# Shaping a nanobody against a bacterial DUF995 protein

The target is a bacterial DUF995 domain-containing protein. The site in question is a patch of strands rich in aromatic side chains, bordered by loops that carry several acidic ones.

Target sequence: MNRTAAVLAFALLPGTGLAQDTPPLTAEAFEALVEGKTMDTHDQGGSYGVETFLPGRRAIWRDAVQCLEGTWRPQDDMICFDYIGEPWAYCWTYHDMGDALMGLYEGNPEAEPIMLYPTDSIVTCDGFLGA

Starting nanobody (VHH): QLQLVESGGGLVQAGGSLRLSCTASGRTYAMGWFRQGPGKEREFVARILSPFGSTYYADSVKGRFTISRDNAKNTLYLQMNSLKSEDTAVYYCAATVGGVFKDPEEVDSWGKGTRVTVSS

Predicted starting complex, target first:
């Protein structure tokens, strides 16, 4: 007897971009989108930290347990963050989704993406009381 | 290939605390803990999704266990408080480069395990 596979023909429409089909943002494009903003960073567990982007390619990461100051720089097609006190850079490709940025750790399409949503706030490490 | 080495297991009285450690030999993305009790299948305990990412806990340990990582030492921790006899198990460190931990089948690398025994 025949395999009756209901083949759901997913139409591969020309010109419709999935997030993984868009090229990574250049450093200049990323900078234009994030500078002066705080990005609320989500994974599938929801918001897990925020990152404020300042002039001079400076960044401040804040989550429930730490506040880290650093800078970012381009490396290949990635944006790499160097935080004071951390032993290595953390590098991502970023992709513009319109109302958010999607990040892939080390440009790996098999990694679960993060999502960056712009917010009106600016955070600093002043007054942070880490546990 | 990634190596994961656990430590910190031992014998503890119910109500006590232990901290497990797992040192990774290289970069990781998602890391977590599974456990296997006597005569039971390996079950999920906790995970942290990326170097700074969100945490998730099995209901049986929520509020008592805390997962964390120290990226400078490339080390994952499990702080276990208010231990119960049902927490007796071999605890395994786990890592993956993709997906979210739901099943042991999604794990790319396992540690050898560290034994925790909770006496009443």
């Amino acid at each position: 007897m025949n395999r009756t596979a209901a083949v759901l023909a997913f139409a591969l429409l020309p010109g419709t971009g999935l997030a993984q089909d868009t090229p990574p943002l250049t450093a200049e494009a990323f900078e234009a989108l994030v500078e002066g903003k705080t990005m609320d960073t989500h994974d599938q567990g929801g918001s897990y930290g925020v990152e404020t982007f300042l002039p001079g390619r400076r960044a401040i990461w804040r989550d429930a347990v730490q506040c880290l100051e650093g800078t970012w720089r381009p490396q290949d097609d990635m944006i790499c963050f160097d935080y004071i006190g951390e032993p290595w850079a953390y590098c991502w490709t970023y992709h513009d989704m319109g109302d958010a940025l999607m990040g892939l750790y080390e440009g790996n399409p098999e990694a679960e993406p993060i999502m960056l949503y712009p917010t009106d706030s600016i955070v600093t490490c002043d007054g942070f009381l880490g546990a | 290939q990634l190596q994961l080495v656990e430590s910190g297991g031992g014998l503890v009285q119910a109500g006590g605390s232990l901290r497990l450690s797992c040192t990774a030999s290289g970069r990781t993305y998602a890391m977590g803990w599974f456990r296997q009790g006597p005569g039971k299948e390996r079950e999920f305990v906790a995970r942290i999704l990326s170097p700074f990412g969100s945490t998730y806990y099995a209901d049986s340990v929520k509020g008592r266990f805390t997962i964390s990582r120290d990226n400078a030492k490339n080390t994952l921790y499990l702080q276990m408080n208010s231990l119960k006899s049902e927490d007796t198990a071999v605890y395994y460190c786990a890592a993956t480069v993709g997906g979210v931990f739901k099943d042991p089948e999604e794990v790319d690398s396992w540690g050898k395990g560290t034994r925790v025994t909770v006496s009443s």

All structures and binding outcomes here are computed, and none is measured. Numbering is sequential along each chain and follows no antibody scheme. Every change is made in the binder, and each candidate is compared with the working design, the best one so far.

## The CDR1 and CDR3 loops

Binder Tyr29 in CDR1 rests on target Tyr105 and Ala111, while binder Val97 in CDR3 grazes target Asn108 and Ala111. What happens with p.Tyr29Asn and p.Val97Asn?

Predicted binding is improved, and this becomes the working design. Asn29 still lies against target Tyr105, and Asn97 lightly touches target Asn108, Glu110 and Ala111. Small amides may suit this polar loop, though neither change can be credited alone.

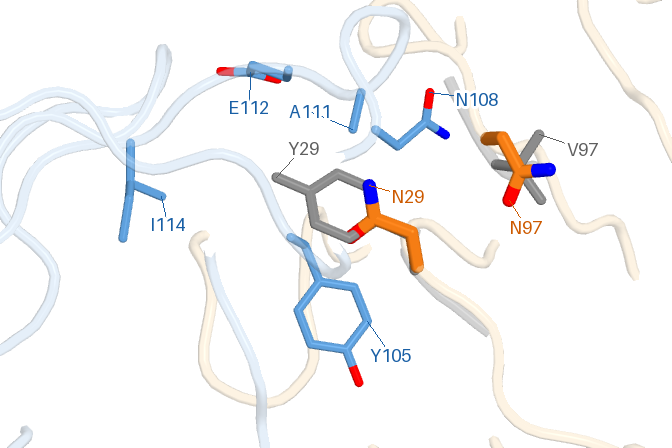
The changes p.Tyr29Asn and p.Val97Asn, with old side chains in gray and new ones in orange, beside target Tyr105, Asn108 and Ala111 in blue. The close-ups each come from a single predicted structure, whose polar contacts are dashed; the discussion ignores those that don't recur across predictions.

## CDR2, CDR3 and the acidic rim

At the base of CDR2, binder Arg47 only brushes target Gln44. How does p.Arg47Tyr fare?

The calculation disfavors it, and Arg47 stays. The candidate has no reliable placement, so contacts cannot explain the loss, although giving up a positive charge near an acidic surface could matter.

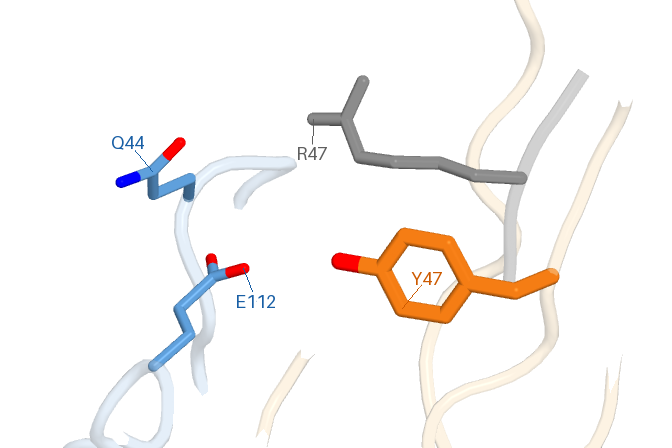
The change p.Arg47Tyr with target Gln44 and Glu112.

Within CDR2, binder Leu49 lies against target Asp43 and Gln44, and binder Phe52 nestles among target Trp61, Leu68, Tyr83 and Tyr90. What follows from p.Leu49Ile with p.Phe52Met?

The result is a large predicted loss, and the pair is dropped. No dependable binding geometry emerges. A flexible methionine may fill an aromatic pocket less well than a flat ring, but the branching of isoleucine could also disturb the loop.

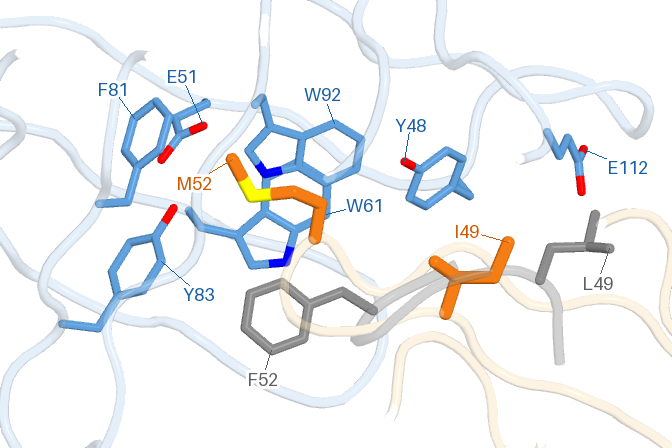
The changes p.Phe52Met and p.Leu49Ile among target residues including Trp61, Tyr83 and Glu112.

Binder Gly99 in CDR3 forms a hydrogen bond with target Glu110, backbone to backbone. What if p.Gly99Phe is combined with p.Leu49Tyr, at the leucine beside target Asp43 and Gln44?

The pair is predicted to destabilize the complex severely and is set aside. The binder's position becomes uncertain. Either ring might crowd the rim, and glycine may permit a backbone shape that phenylalanine resists.

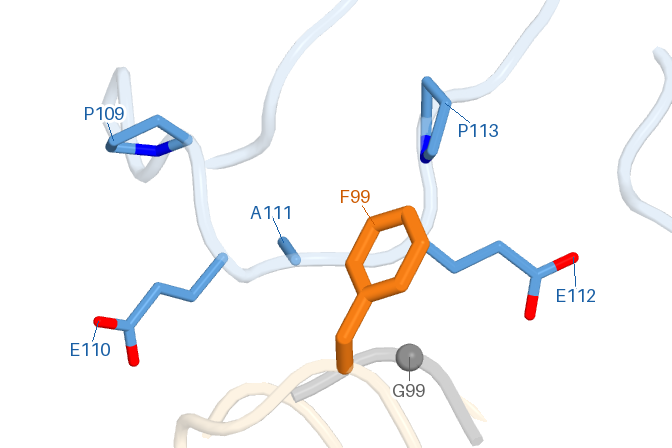
The change p.Gly99Phe beside the target stretch from Pro109 to Pro113.

Next door, binder Gly98 skims target Glu110, Ala111 and Glu112. What does p.Gly98Leu do alongside the same p.Leu49Tyr?

Predicted binding is again sharply reduced, and neither change is kept. There is no trustworthy arrangement to inspect. The shared tyrosine is a suspect, but both candidates also remove a CDR3 glycine, so the cause stays open.

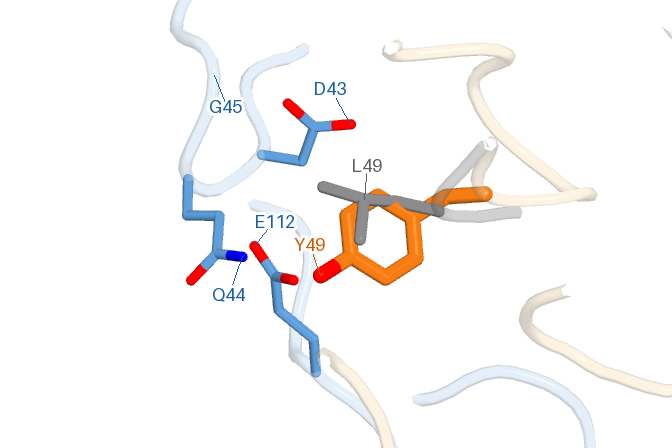
The change p.Leu49Tyr, laid onto the earlier design's pose, with target Asp43, Gln44, Gly45 and Glu112.

And what of p.Leu49Ser alone, in place of the leucine that leans on target Asp43 and Gln44?

It is predicted to boost binding and joins the working design. Ser49 makes a hydrogen bond to target Glu112. Here the effect belongs to a single change, and a small hydroxyl-bearing side chain plausibly suits these carboxylates better than a bulkier, greasier one.

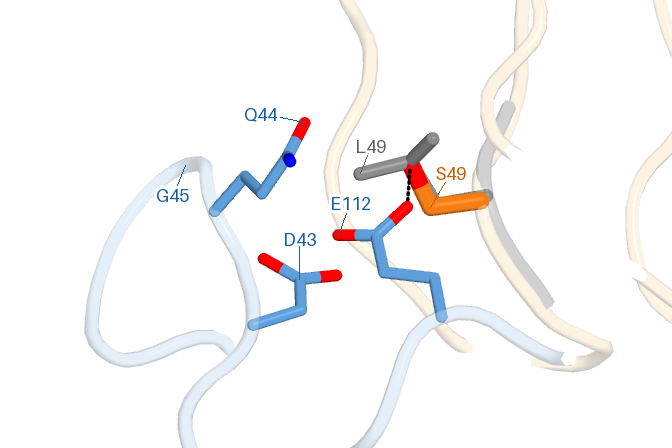
The change p.Leu49Ser with target Asp43, Gln44, Gly45 and Glu112.

Binder Ser54 in CDR2 hydrogen-bonds to target Asp43 through both backbone and side chain, while binder Gly98 now grazes target Asn108, Glu110 and Ala111. How do the charges of p.Ser54Asp and p.Gly98Arg play out?

The calculation strongly disfavors them, so both are discarded. No convincing complex is found. Asp54 would probably repel target Asp43, and arginine, despite its complementary charge, may not fit where glycine does.

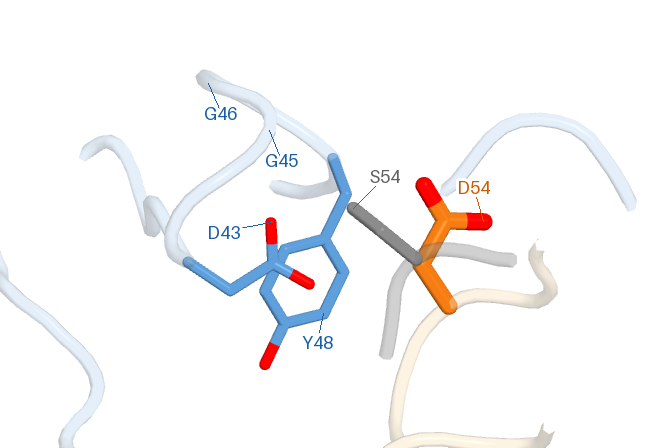
The change p.Ser54Asp with target Asp43, Gly45, Gly46 and Tyr48.

## The aromatic face and the far end of CDR3

Binder Thr28 just reaches target Tyr105, and binder Ser50 makes faint contact with target Tyr48 and Trp92. What comes of p.Thr28Trp and p.Ser50Phe?

They are predicted to diminish binding and are not retained. Trp28 finds no lasting partner, whereas Phe50 settles against target Trp88, Tyr90 and Tyr105. Binder Pro51 also gains contact with target Trp92, and binder Phe52 with target Glu86. These added contacts do not explain the loss, and they show that more packing need not mean a better design.

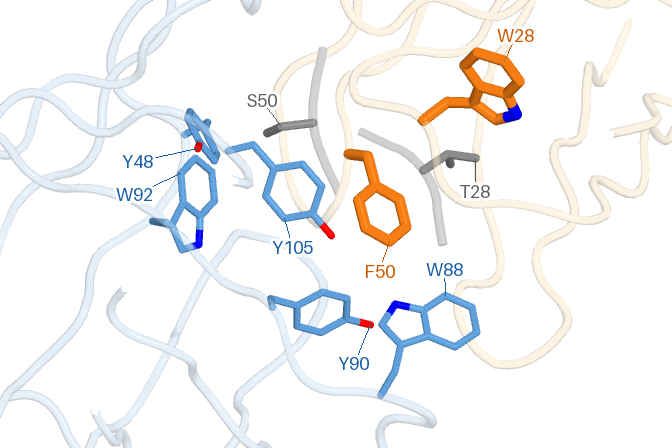
The changes p.Ser50Phe and p.Thr28Trp with target Tyr48, Trp88, Tyr90, Trp92 and Tyr105.

The binder's own Glu106, late in CDR3, has no persistent contact with the target. What does shortening it through p.Glu106Asp do?

Predicted binding is essentially unchanged, and the working design keeps glutamate. Asp106 likewise has no stable partner, although binder Ser49 picks up a hydrogen bond to target Asp43. Retaining the charge away from the interface probably leaves little to alter.

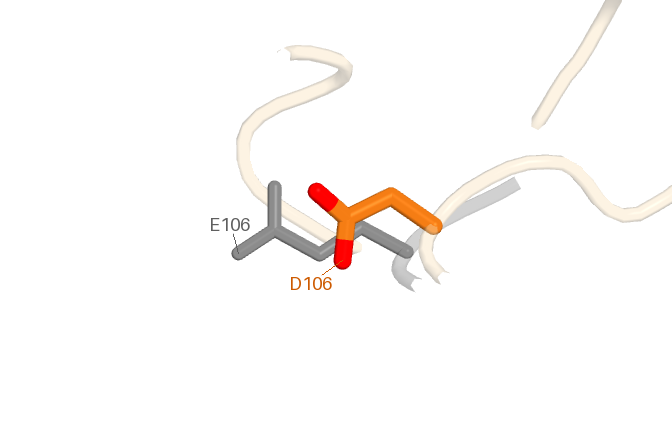
The change p.Glu106Asp, with no target residue close enough to be drawn.

In CDR1, binder Arg27 lies on target Trp88, hydrogen-bonds to the backbone of target Ala89 and forms a salt bridge with target Glu106. Binder Asn29 touches target Tyr105. Where do p.Arg27Phe and p.Asn29Tyr lead?

They lead to a predicted loss and are left behind. Phe27 meets target Trp88, Tyr90 and Tyr105, and Tyr29 meets target Trp92 and Tyr105. Binder Tyr56 gains a hydrogen bond to target Glu112, but binder Pro51 and Phe52 part from target Tyr105 and Gln66, respectively. The new ring contacts may not repay the loss of arginine's polar bonds, though Tyr29 could share the blame.

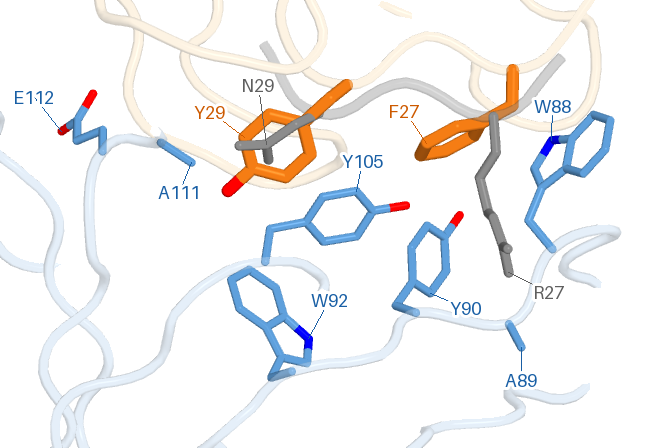
The changes p.Arg27Phe and p.Asn29Tyr with target residues including Trp88, Ala89, Tyr90, Trp92 and Tyr105.

## The CDR2 tip and its pocket

Binder Phe52 is surrounded by target Trp61, Gln66, Leu68, Tyr83 and Tyr90, with binder Ser50 brushing target Tyr48 and Trp92. How does the site respond to p.Ser50Met and p.Phe52Trp?

Predicted binding is greatly reduced, and the working design stands. Trp52 keeps most of the pocket contacts but trades target Trp61 for Glu86. Binder Met50 and Arg27 now touch target Tyr90, and binder Pro51 exchanges target Tyr105 for Trp92. The larger ring may sit less deeply, or methionine may displace the loop.

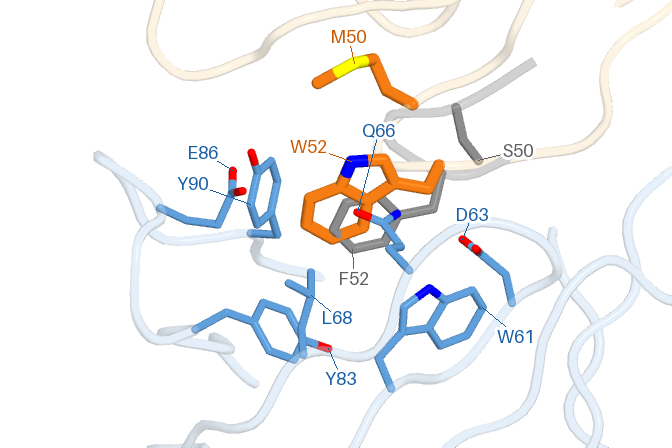
The changes p.Phe52Trp and p.Ser50Met with target residues including Trp61, Leu68, Tyr83, Glu86 and Tyr90.

Binder Gly53 lightly touches target Asp43 and Tyr48, and binder Asn29 rests on target Tyr105. What is the effect of p.Gly53Ala together with p.Asn29Tyr?

The pair is predicted to destabilize the complex markedly and is rejected. The binder shifts, bringing Ala53 near target Asp63, Val65 and Gln66, and binder Ser54 onto target Tyr48. Tyr29 contacts target Trp92 and Tyr105, while binder Pro51 loses target Tyr105 and binder Phe52 loses target Gln66 and Tyr90. The turn may need glycine's flexibility, or the tyrosine may compete with the proline for space.

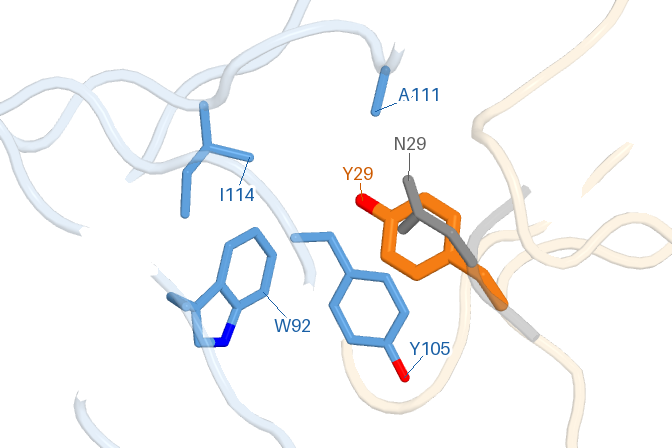
The change p.Asn29Tyr with target Trp92, Tyr105, Ala111 and Ile114.

## CDR3 and its neighboring loops

Binder Met31, at the end of CDR1, makes no regular target contact, and binder Val100 in CDR3 skims target Gln44 and Glu112. What should we expect from p.Met31Ile and p.Val100Asp?

Together they are predicted to stabilize the complex, and both enter the working design. Neither new residue holds a target contact, and binder Phe52 loses touch with target Gln66, so the contacts leave the gain unexplained. An effect on the nanobody's internal packing or loop shape is possible.

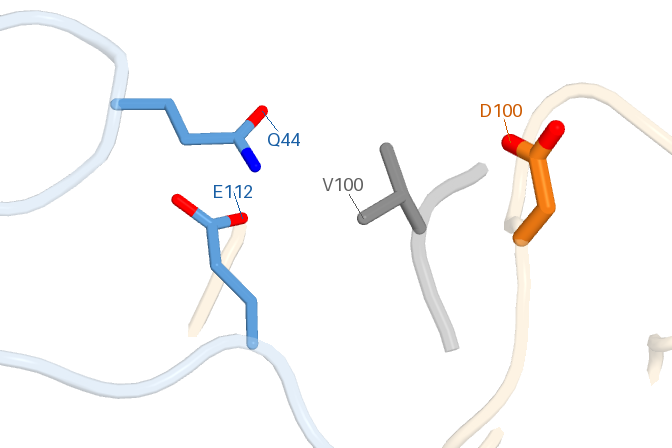
The change p.Val100Asp with target Gln44 and Glu112.

Binder Asn97 now has a backbone hydrogen bond to target Asn108, and binder Asn29 remains against target Tyr105. In this setting, what happens when p.Asn29Tyr and p.Asn97Val restore the starting residues?

A large predicted loss follows, so the asparagines stay. Tyr29 still lies on target Tyr105, which Val97 only grazes. Binder Gly99 loses its backbone bond with target Glu110, and binder Asp100 comes close to the like charge of target Glu112. One or both asparagines may help hold CDR3 in a shape that avoids this repulsion.

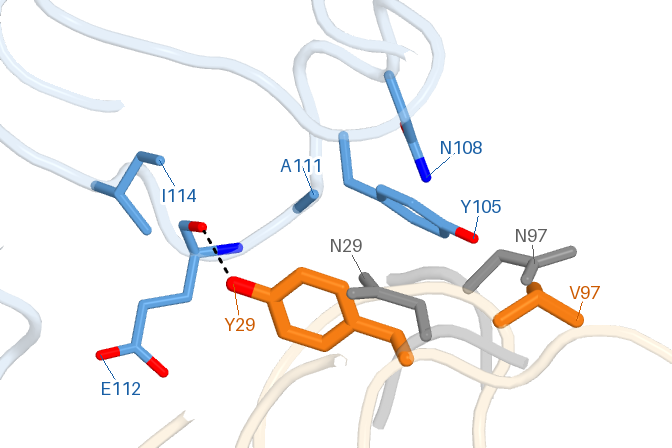
The changes p.Asn29Tyr and p.Asn97Val with target Tyr105, Asn108, Ala111, Glu112 and Ile114.

Binder Pro51 sits against target Tyr90, Trp92 and Tyr105. What if p.Pro51Gly accompanies p.Asn97Val, at the residue bonded to target Asn108?

This candidate is heavily disfavored by the calculation and goes no further. Its placement cannot be resolved with confidence. Glycine removes both proline's rigidity and its surface against the aromatic rings, which is a plausible cost, but the valine may contribute too.

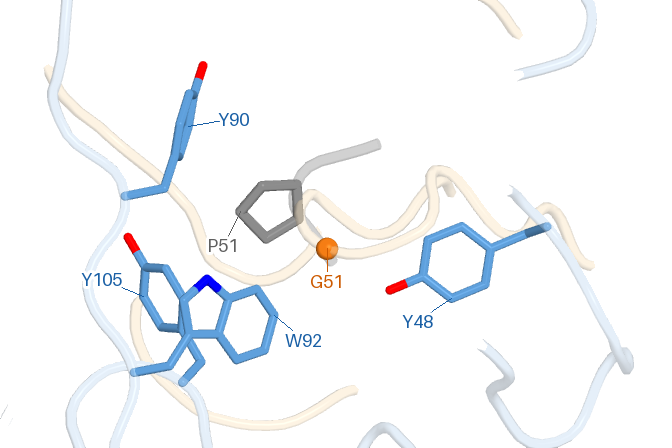
The change p.Pro51Gly, laid onto the earlier design's pose, with target Tyr48, Tyr90, Trp92 and Tyr105.

Near the end of CDR3, binder Val107 has no consistent target partner. How does p.Val107Ile compare?

Predicted binding stays about level, and valine is retained. Ile107 finds no partner either, and binder Tyr56 loses its packing against target Gly45. An extra methylene outside the interface appears to be tolerated.

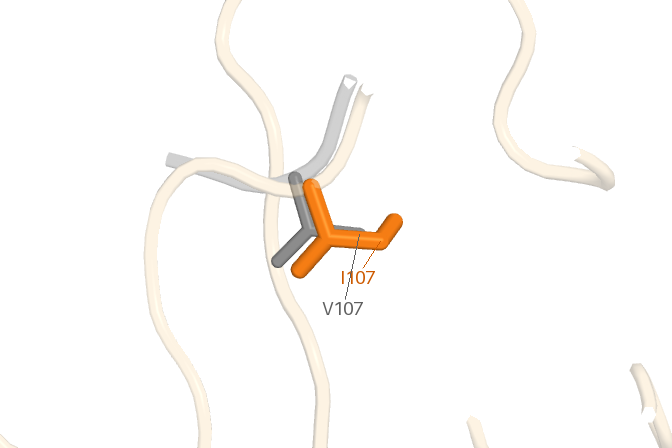
The change p.Val107Ile, with no target residue near enough to be shown.

## The whole interface

The best design carries p.Tyr29Asn, p.Met31Ile, p.Leu49Ser, p.Val97Asn and p.Val100Asp. Its predicted binding is much improved over the start, and its modelled interface is moderately confident.

Final sequence: QLQLVESGGGLVQAGGSLRLSCTASGRTNAIGWFRQGPGKEREFVARISSPFGSTYYADSVKGRFTISRDNAKNTLYLQMNSLKSEDTAVYYCAATNGGDFKDPEEVDSWGKGTRVTVSS

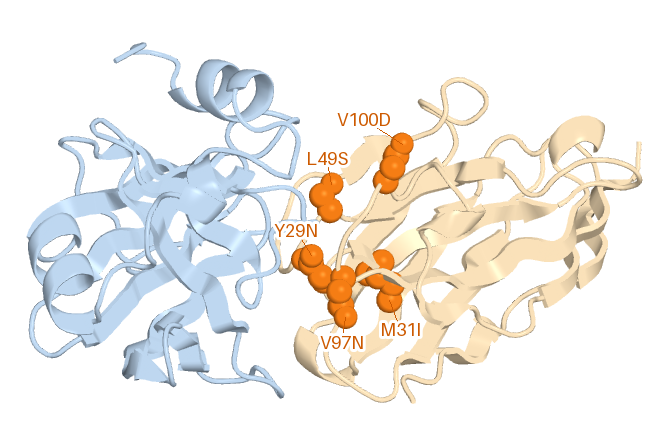
The whole final complex, with the target in pale blue, the binder in pale orange and the side chains that differ from the start as orange spheres.

So what does this target want? On the aromatic face, the predictions favor a close fit by the CDR2 tip, with binder Pro51 against target Tyr90, Trp92 and Tyr105, and binder Phe52 among target Trp61, Leu68, Tyr83, Glu86 and Tyr90. Alongside, the long, positive binder Arg27 covers target Trp88 and pairs with target Glu106, while the compact binder Asn29 touches target Tyr105.

Around the rim, they favor polar partners. Binder Ser54 bonds to target Asp43, and binder Tyr56 to the backbone of target Gly45. In the binder framework, Arg69 forms a salt bridge with target Glu86 and a hydrogen bond to target Tyr90, and Asn71 bonds to target Gln66 and Glu86. Binder Asn97 and Gly99 attach CDR3 through backbone bonds to target Asn108 and Glu110. A small serine is preferred at binder position 49, although its bond to target Glu112 is not among the final contacts.

The predictions argue against replacing binder Arg47 with tyrosine. They also disfavor candidates that add bulk at binder positions 28, 29, 49 or 50, replace binder Gly53, Gly98 or Gly99, exchange binder Arg27, Pro51, Phe52 or Asn97, or put an acid opposite target Asp43. Those changes come in pairs, so each warning is firmer for the combination than for any single residue.